# Minibinder design against a viral dihydrofolate reductase

## Target and site

The target was a dihydrofolate reductase from an unclassified Caudoviricetes virus, and the binder was a helical protein of 65 residues. All structures and outcomes here are computational predictions, and none comes from an assay.

Target sequence: MTIKLILCTDLYGGIGKNNSLPWGNAYPEDLQYFKEQTLNSNVIMGRKTFESLPFKYGLPNRSNIVITSQWRELGSAEYMNNGVFHVGESYVTRKMKVLGKSVPFEDNTWIIGGKSVYENLLPYVDEIHHSFIVDKTYDCDTFINCDLWEDDGNWYFADYKELSDKVKVQIYKRKKND

Starting binder: QSLEALLDKYRKIKKKIRKNADDDSAQGIRDRKALRRIERIIEFTLFRRVFRRRNRDDDDDDDDR

Predicted structure:
């Protein structure tokens, strides 16, 4: 079982503005990379990220898992609404600790944002795919602390991909302690 | 777009960042990190473009060895 994290930032680690992508649809090569990596997998996201998607019922052809506190008002630890699985964060972290598989599939699991979900679930992540937009810096109001893997001895730089002249992917993997 | 034109574009981005990267303020620290990131991208761009068959050659060389 592998827990993976995928994000796209400008050179300053900016990920958002007004709950949306600051660059919009300017980098289709990154959107394609994201799709190729996450297709037929579990995707975990926060409520704000889910609500910002152009898809009302989550990402197509993926098992959508949304972390929300609102599940408590429904009287259950989890519920499904229109094929989207809504859960509390403790349910997700408990599954990651015990089963090593995300709910509900046995496939790879991708953490796709936003900021709090990235940062809270990073302790469980084995592999990070970090796309950089390099041709322009954006006016962002939301930033991720990339030092958590770039300047951390438990992580190593594993691979580099050029999607275009404007978008580069850096891949980090957690060092094994076994 | 030529390799030199691409590198010149990246170097212009690097120059803009460098103006504030010399101190230990929060902004200077952020600029220094962004500078390191663009420097790495320049380095890999030059390496990949000069040795563009590295990925293909590695696979072929490994298989042929």
């Amino acid at each position: 079982m592998t827990i993976k994290l995928i994000l796209c930032t400008d050179l300053y680690g900016g990920i958002g503005k007004n709950n949306s992508l600051p660059w919009g649809n300017a980098y289709p090569e990154d959107l394609q990379y994201f799709k190729e990596q996450t297709l037929n997998s579990n995707v975990i996201m926060g409520r704000k990220t889910f609500e910002s998607l152009p898809f009302k019922y989550g990402l197509p052809n993926r098992s959508n898992i949304v972390i929300t506190s609102q599940w408590r008002e429904l009287g259950s630890a989890e519920y499904m609404n229109n094929g989207v699985f809504h859960v509390g964060e403790s349910y997700v972290t408990r599954k990651m600790k015990v089963l090593g598989k995300s709910v509900p599939f046995e496939d790879n699991t991708w953490i796709i944002g936003g900021k709090s979900v990235y940062e809270n679930l990073l302790p469980y992540v084995d592999e990070i795919h970090h796309s950089f937009i390099v041709d322009k810096t954006y006016d962002c109001d939301t930033f991720i602390n990339c030092d958590l893997w770039e300047d951390d001895g438990n992580w190593y730089f594993a691979d580099y991909k050029e999607l275009s002249d404007k978008v580069k992917v850096q891949i980090y993997k957690r060092k094994k302690n076994d | 777009q030529s390799l030199e034109a691409l590198l010149d574009k990246y170097r212009k981005i690097k120059k803009k960042i460098r103006k504030n990267a010399d101190d230990d303020s929060a902004q200077g620290i952020r600029d220094r990190k962004a500078l390191r990131r663009i420097e790495r991208i320049i380095e890999f761009t030059l390496f990949r473009r000069v040795f563009r068959r590295r990925n293909r050659d590695d696979d072929d060389d490994d298989d042929d060895r």

The site combined target strands carrying F132, F157, Y160, E162, K168, Q170 and Y172 with loop residues L11, Y12, V134, D135 and D165, and helical residues D147 and E150. The binder's helix 2 stretched from Y12 to Y160, while helix 1 lay by V134, D135 and D165. Each candidate carried one or more swaps in the binder and was compared with the best design so far.

## Helix 2 and the start of helix 1

Following R48L, the complex was predicted to be more stable. In helix 2, arginine had only grazed the target's Y160 and E162, whereas leucine packed against Y160. A compact nonpolar side chain probably suited the aromatic ring better than a long, flexible one. The swap was kept.

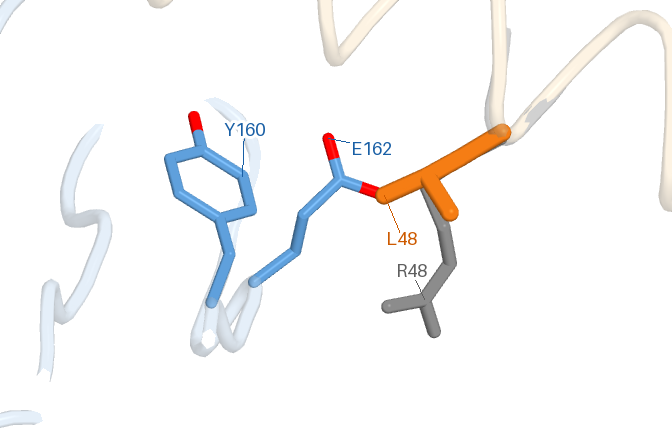
R48L beside target Y160 and E162, with the old side chain gray, the new one orange and target residues blue. These views use one predicted model apiece and draw its polar contacts as dashes; some don't hold up in repeat predictions, and the text doesn't count them.

With A5V, predicted binding was preserved. Neither alanine nor valine at this helix 1 position made lasting contact with the target, and the swap was set aside.

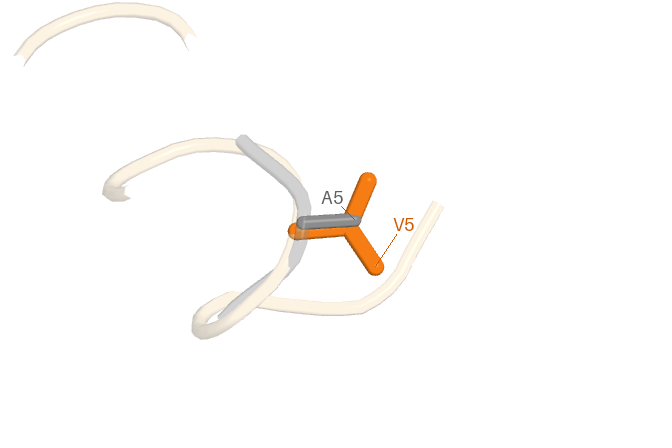
A5V, with no target residue near enough to draw.

The I38V mutant was expected to bind less avidly than the best design so far. Both side chains rested on the target's L11 from helix 2, but valine is one carbon shorter and may have filled the space less well. I38 stayed.

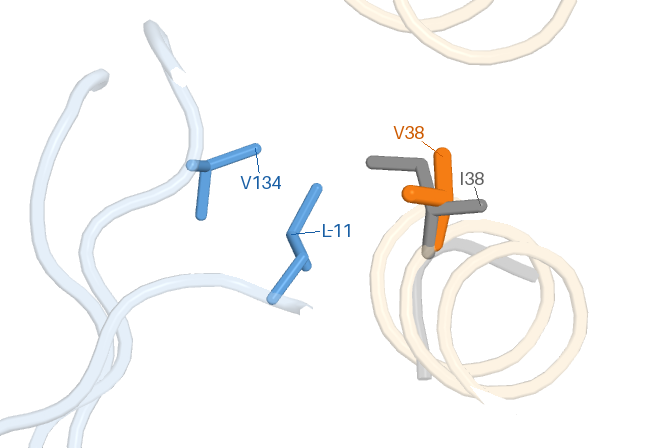
I38V with target L11 and V134.

When I41L was modeled, the complex was severely destabilized. The binder's I41, in helix 2, had packed against the target's V134 and K168, and with leucine no reliable binding arrangement emerged. Since the two residues are isomers, the position of the branch probably mattered. I41 was retained.

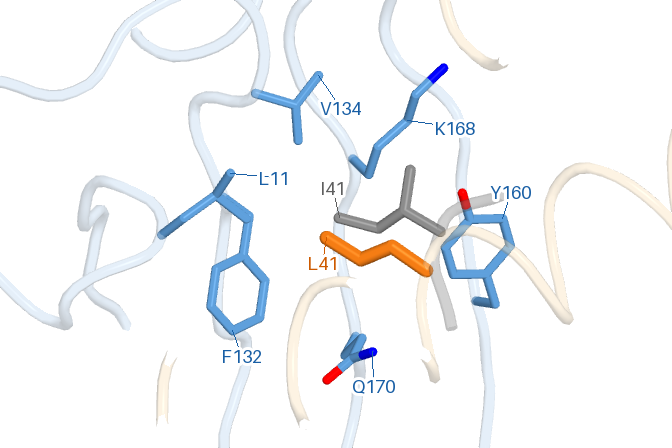
I41L among target L11, F132, V134, Y160, K168 and Q170.

## Helix 2 from the Y160 strand to the Y12 loop

The A5V/F44Q/F51R candidate was predicted to outperform the best design so far. In helix 2, glutamine 44 kept phenylalanine's packing against the target's F157 and Y160 and added a hydrogen bond to Q170. Positions 5 and 51 had no persistent contacts before or after.

Nearby, the binder's I41 traded K168 for F132, T45 hydrogen-bonded to Y160, and R52 formed a salt bridge with E162. An amide plausibly suited this partly aromatic, partly polar patch, but F44Q was never tried alone and could not be given the credit. All three swaps were carried forward.

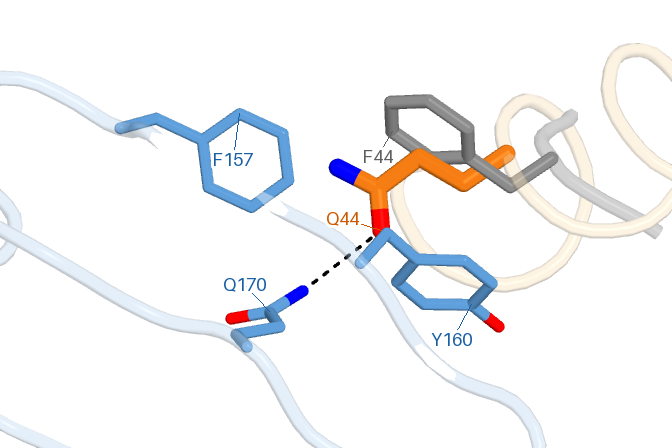
F44Q with target F157, Y160 and Q170.

For I41V, the computed verdict was a loss. Isoleucine had packed on the target's F132 and V134, while valine touched V134 and K168 but not F132. The binder's Q44 also lost its hydrogen bond to Q170. Together with I41L, this suggested that the position needed both isoleucine's length and its branching, and I41 remained.

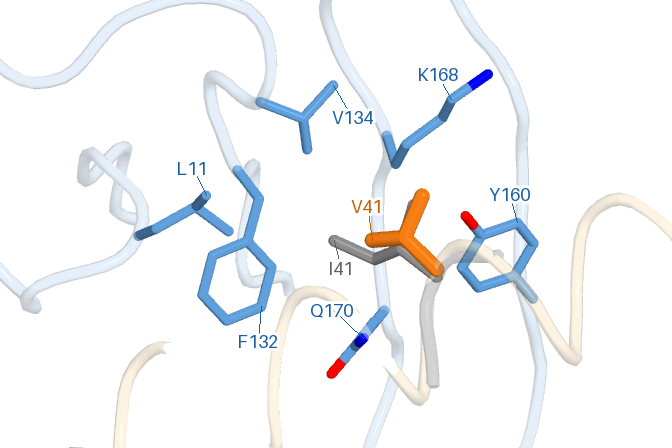
I41V surrounded by target L11, F132, V134, Y160, K168 and Q170.

Following A34M, the modeled complex was far less stable. Alanine in helix 2 had nestled against the target's L11 and Y12, and the methionine variant could not be placed with confidence. There was probably too little room for a long side chain, so A34 stayed.

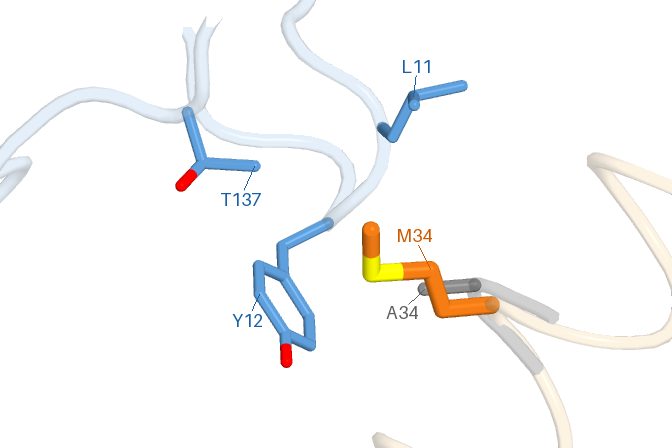
A34M next to target L11, Y12 and T137.

With Q27E/I38V/R40Y, all in helix 2, predicted binding was greatly diminished. Position 27 lost its faint contact with the target's Y12, and V38 only brushed L11. Tyrosine 40 packed on F157 and Y160, where arginine had lightly touched Q170 and Y172.

The binder's D31 also lost its hold on Y12, and R37 its salt bridge to D147. New contacts, including a salt bridge from the binder's K9 to D135, evidently did not compensate. I38V had already been unfavorable alone, but the blame could not be apportioned, and the candidate was dropped.

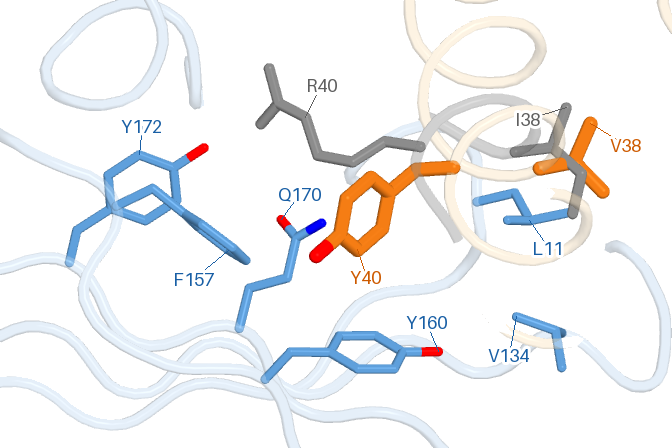
R40Y and I38V with target L11, V134, F157, Y160, Q170 and Y172.

## Around the target's E162, D165 and K168

The L6R mutant was expected to bind far less avidly. Arginine in helix 1 kept leucine's contact with the target's D165 and formed a salt bridge with E162, but it brought positive charge close to K168. Meanwhile, the binder's R49 lost its own bridge to E162, T45 its hydrogen bond to Y160, and I41 its packing on F132. The new charge seemed to disrupt more than it added, and L6 was retained.

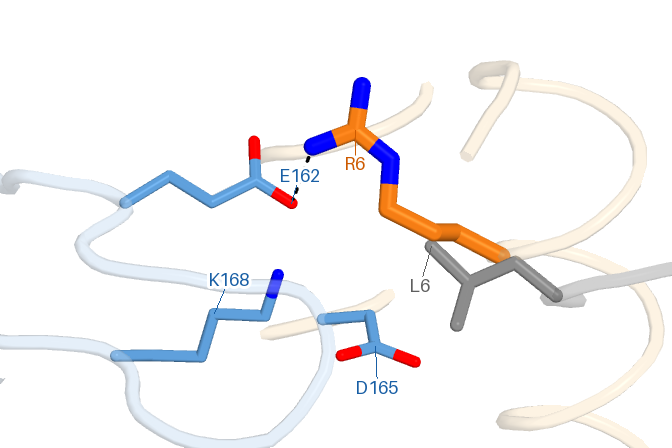
L6R near target E162, D165 and K168.

When T45S was modeled, the complex was stabilized. Threonine in helix 2 had hydrogen-bonded to the target's Y160, whereas serine packed against that residue and bonded to E162. Removing the methyl group may have let the hydroxyl reach the carboxylate.

Helix 1 contacts shifted too: S2 engaged D165 and K168, and V5 met D135, while L6 left D165 and Y10 let go of V134 and D165. The swap was carried forward.

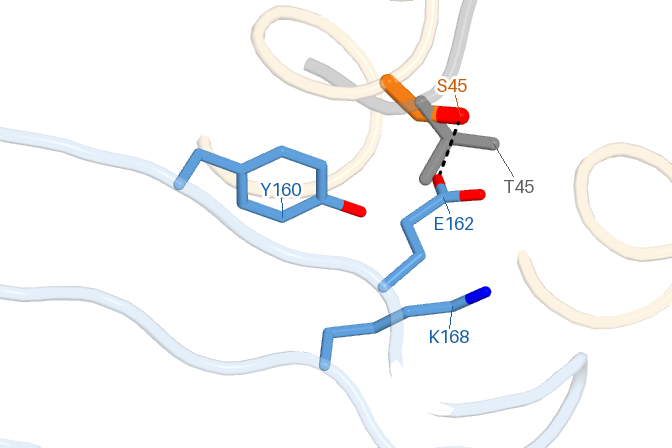
T45S with target Y160, E162 and K168.

The S2V/A34S/S45N candidate was predicted to underperform badly. It replaced the helix 1 serine that bonded to the target's D165 and K168, the alanine against L11 and Y12, and the serine that bonded to E162. No dependable complex was obtained. Each replacement was larger, so crowding was possible, but no single swap could be blamed. None was kept.

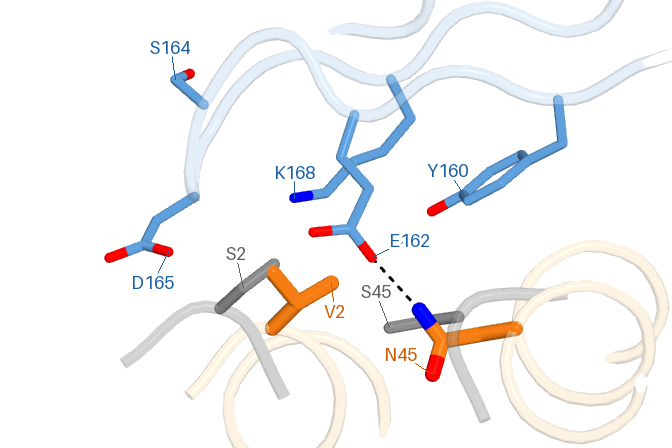
S2V and S45N with target Y160, E162, S164, D165 and K168.

## Polar positions along both helices

For R18D, the computed verdict was neutral. Neither residue at this helix 1 position engaged the target steadily, which probably explained why reversing the charge mattered so little. R18 stayed.

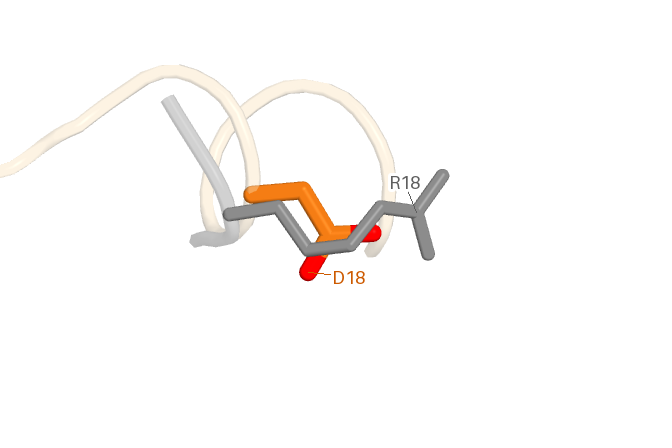
R18D, with no target residue close enough to show.

Following V5L/R30W/R37L, the complex was predicted to be much less stable, with no credible placement of the binder. V5 had touched the target's D135, and R30 had lain against Y12. R37, in helix 2, had hydrogen-bonded to the L11 backbone, packed on L11, F132 and E150, and formed salt bridges with D147 and E150. Leucine cannot supply those polar interactions, making R37L a plausible but unproven cause. The candidate was discarded.

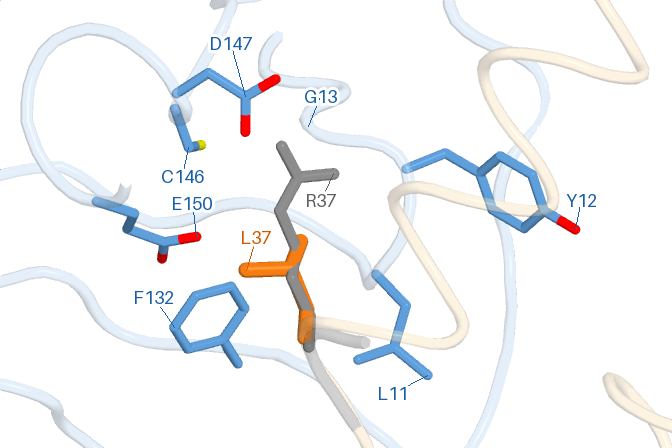
R37L among target L11, Y12, G13, F132, C146, D147 and E150.

With R40Y alone, predicted binding was sharply diminished. Arginine had only skimmed the target's E150, Q170 and Y172. Tyrosine packed on F157, but at the start of helix 1, S2 lost contacts with D165 and K168, and V5 with D135. The rigid ring may have shifted the binder, or the charge near E150 may have been missed. The swap could also have accounted for much of the loss with Q27E/I38V/R40Y, and R40 was retained.

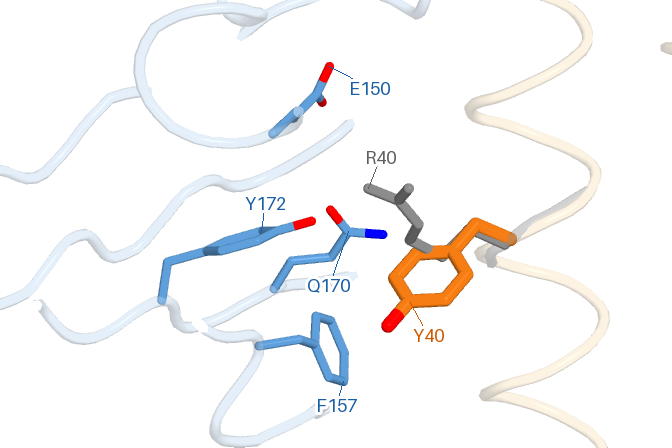
R40Y with target E150, F157, Q170 and Y172.

The S2D mutant was expected to bind about as well as the best design so far. Serine's hydrogen bonds to the target's D165 and K168 disappeared, and aspartate made no stable contacts in their place. These bonds at the tip of helix 1 therefore appeared dispensable. The swap was not adopted.

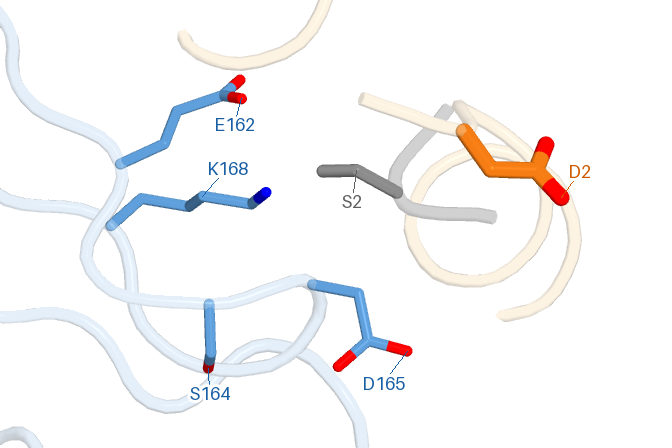
S2D near target E162, S164, D165 and K168.

When K9A was modeled, the complex was essentially unaffected. Lysine in helix 1 had packed on the target's L11 and hydrogen-bonded to T137, while alanine only grazed L11 and V134. The contacts did not explain why this cost so little. K9 stayed.

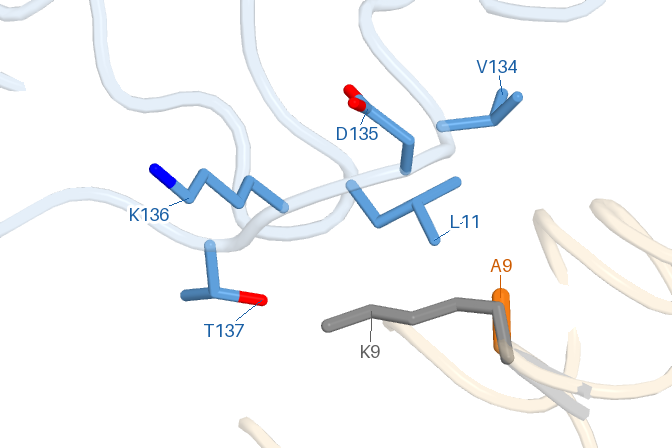
K9A with target L11, V134, D135, K136 and T137.

## The whole interface

The best design overall was the candidate that added T45S, carrying A5V/F44Q/T45S/R48L/F51R in all. It was predicted to bind far better than the starting binder, and its interface was modeled with confidence.

Final binder: QSLEVLLDKYRKIKKKIRKNADDDSAQGIRDRKALRRIERIIEQSLFLRVRRRRNRDDDDDDDDR

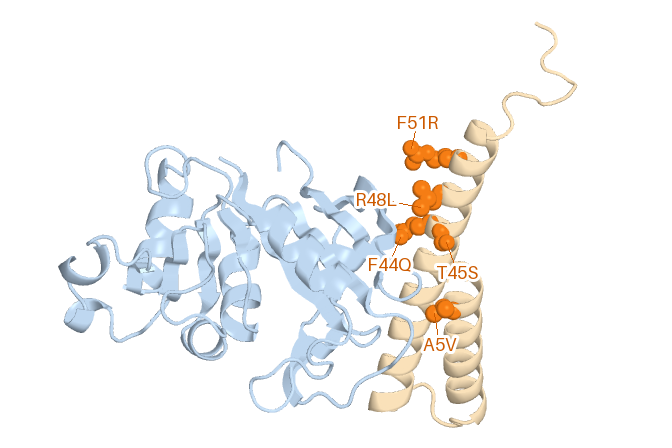
The final complex, with the target pale blue, the binder pale orange and side chains that differ from the start as orange spheres.

The predictions favored an interface carried mainly by helix 2, with closely fitted nonpolar side chains: a small alanine at 34 against the target's L11 and Y12, isoleucine at 38 against L11 and V134, and isoleucine at 41 against F132, Y160 and K168. Further along, they favored serine at 45 bonding to E162 and leucine at 48 on Y160. Glutamine at 44, bonding to Q170, and arginine at 37, pairing with D147 and E150, also appeared well suited, although the evidence for both came from combined swaps.

In helix 1, leucine at 6 was preferred to arginine, while positions 2, 9 and 18 tolerated the swaps tried there singly. The predictions argued against bulk at 34, shorter side chains at 38 or 41, different branching at 41, tyrosine at 40, and positive charge at 6 beside the target's K168.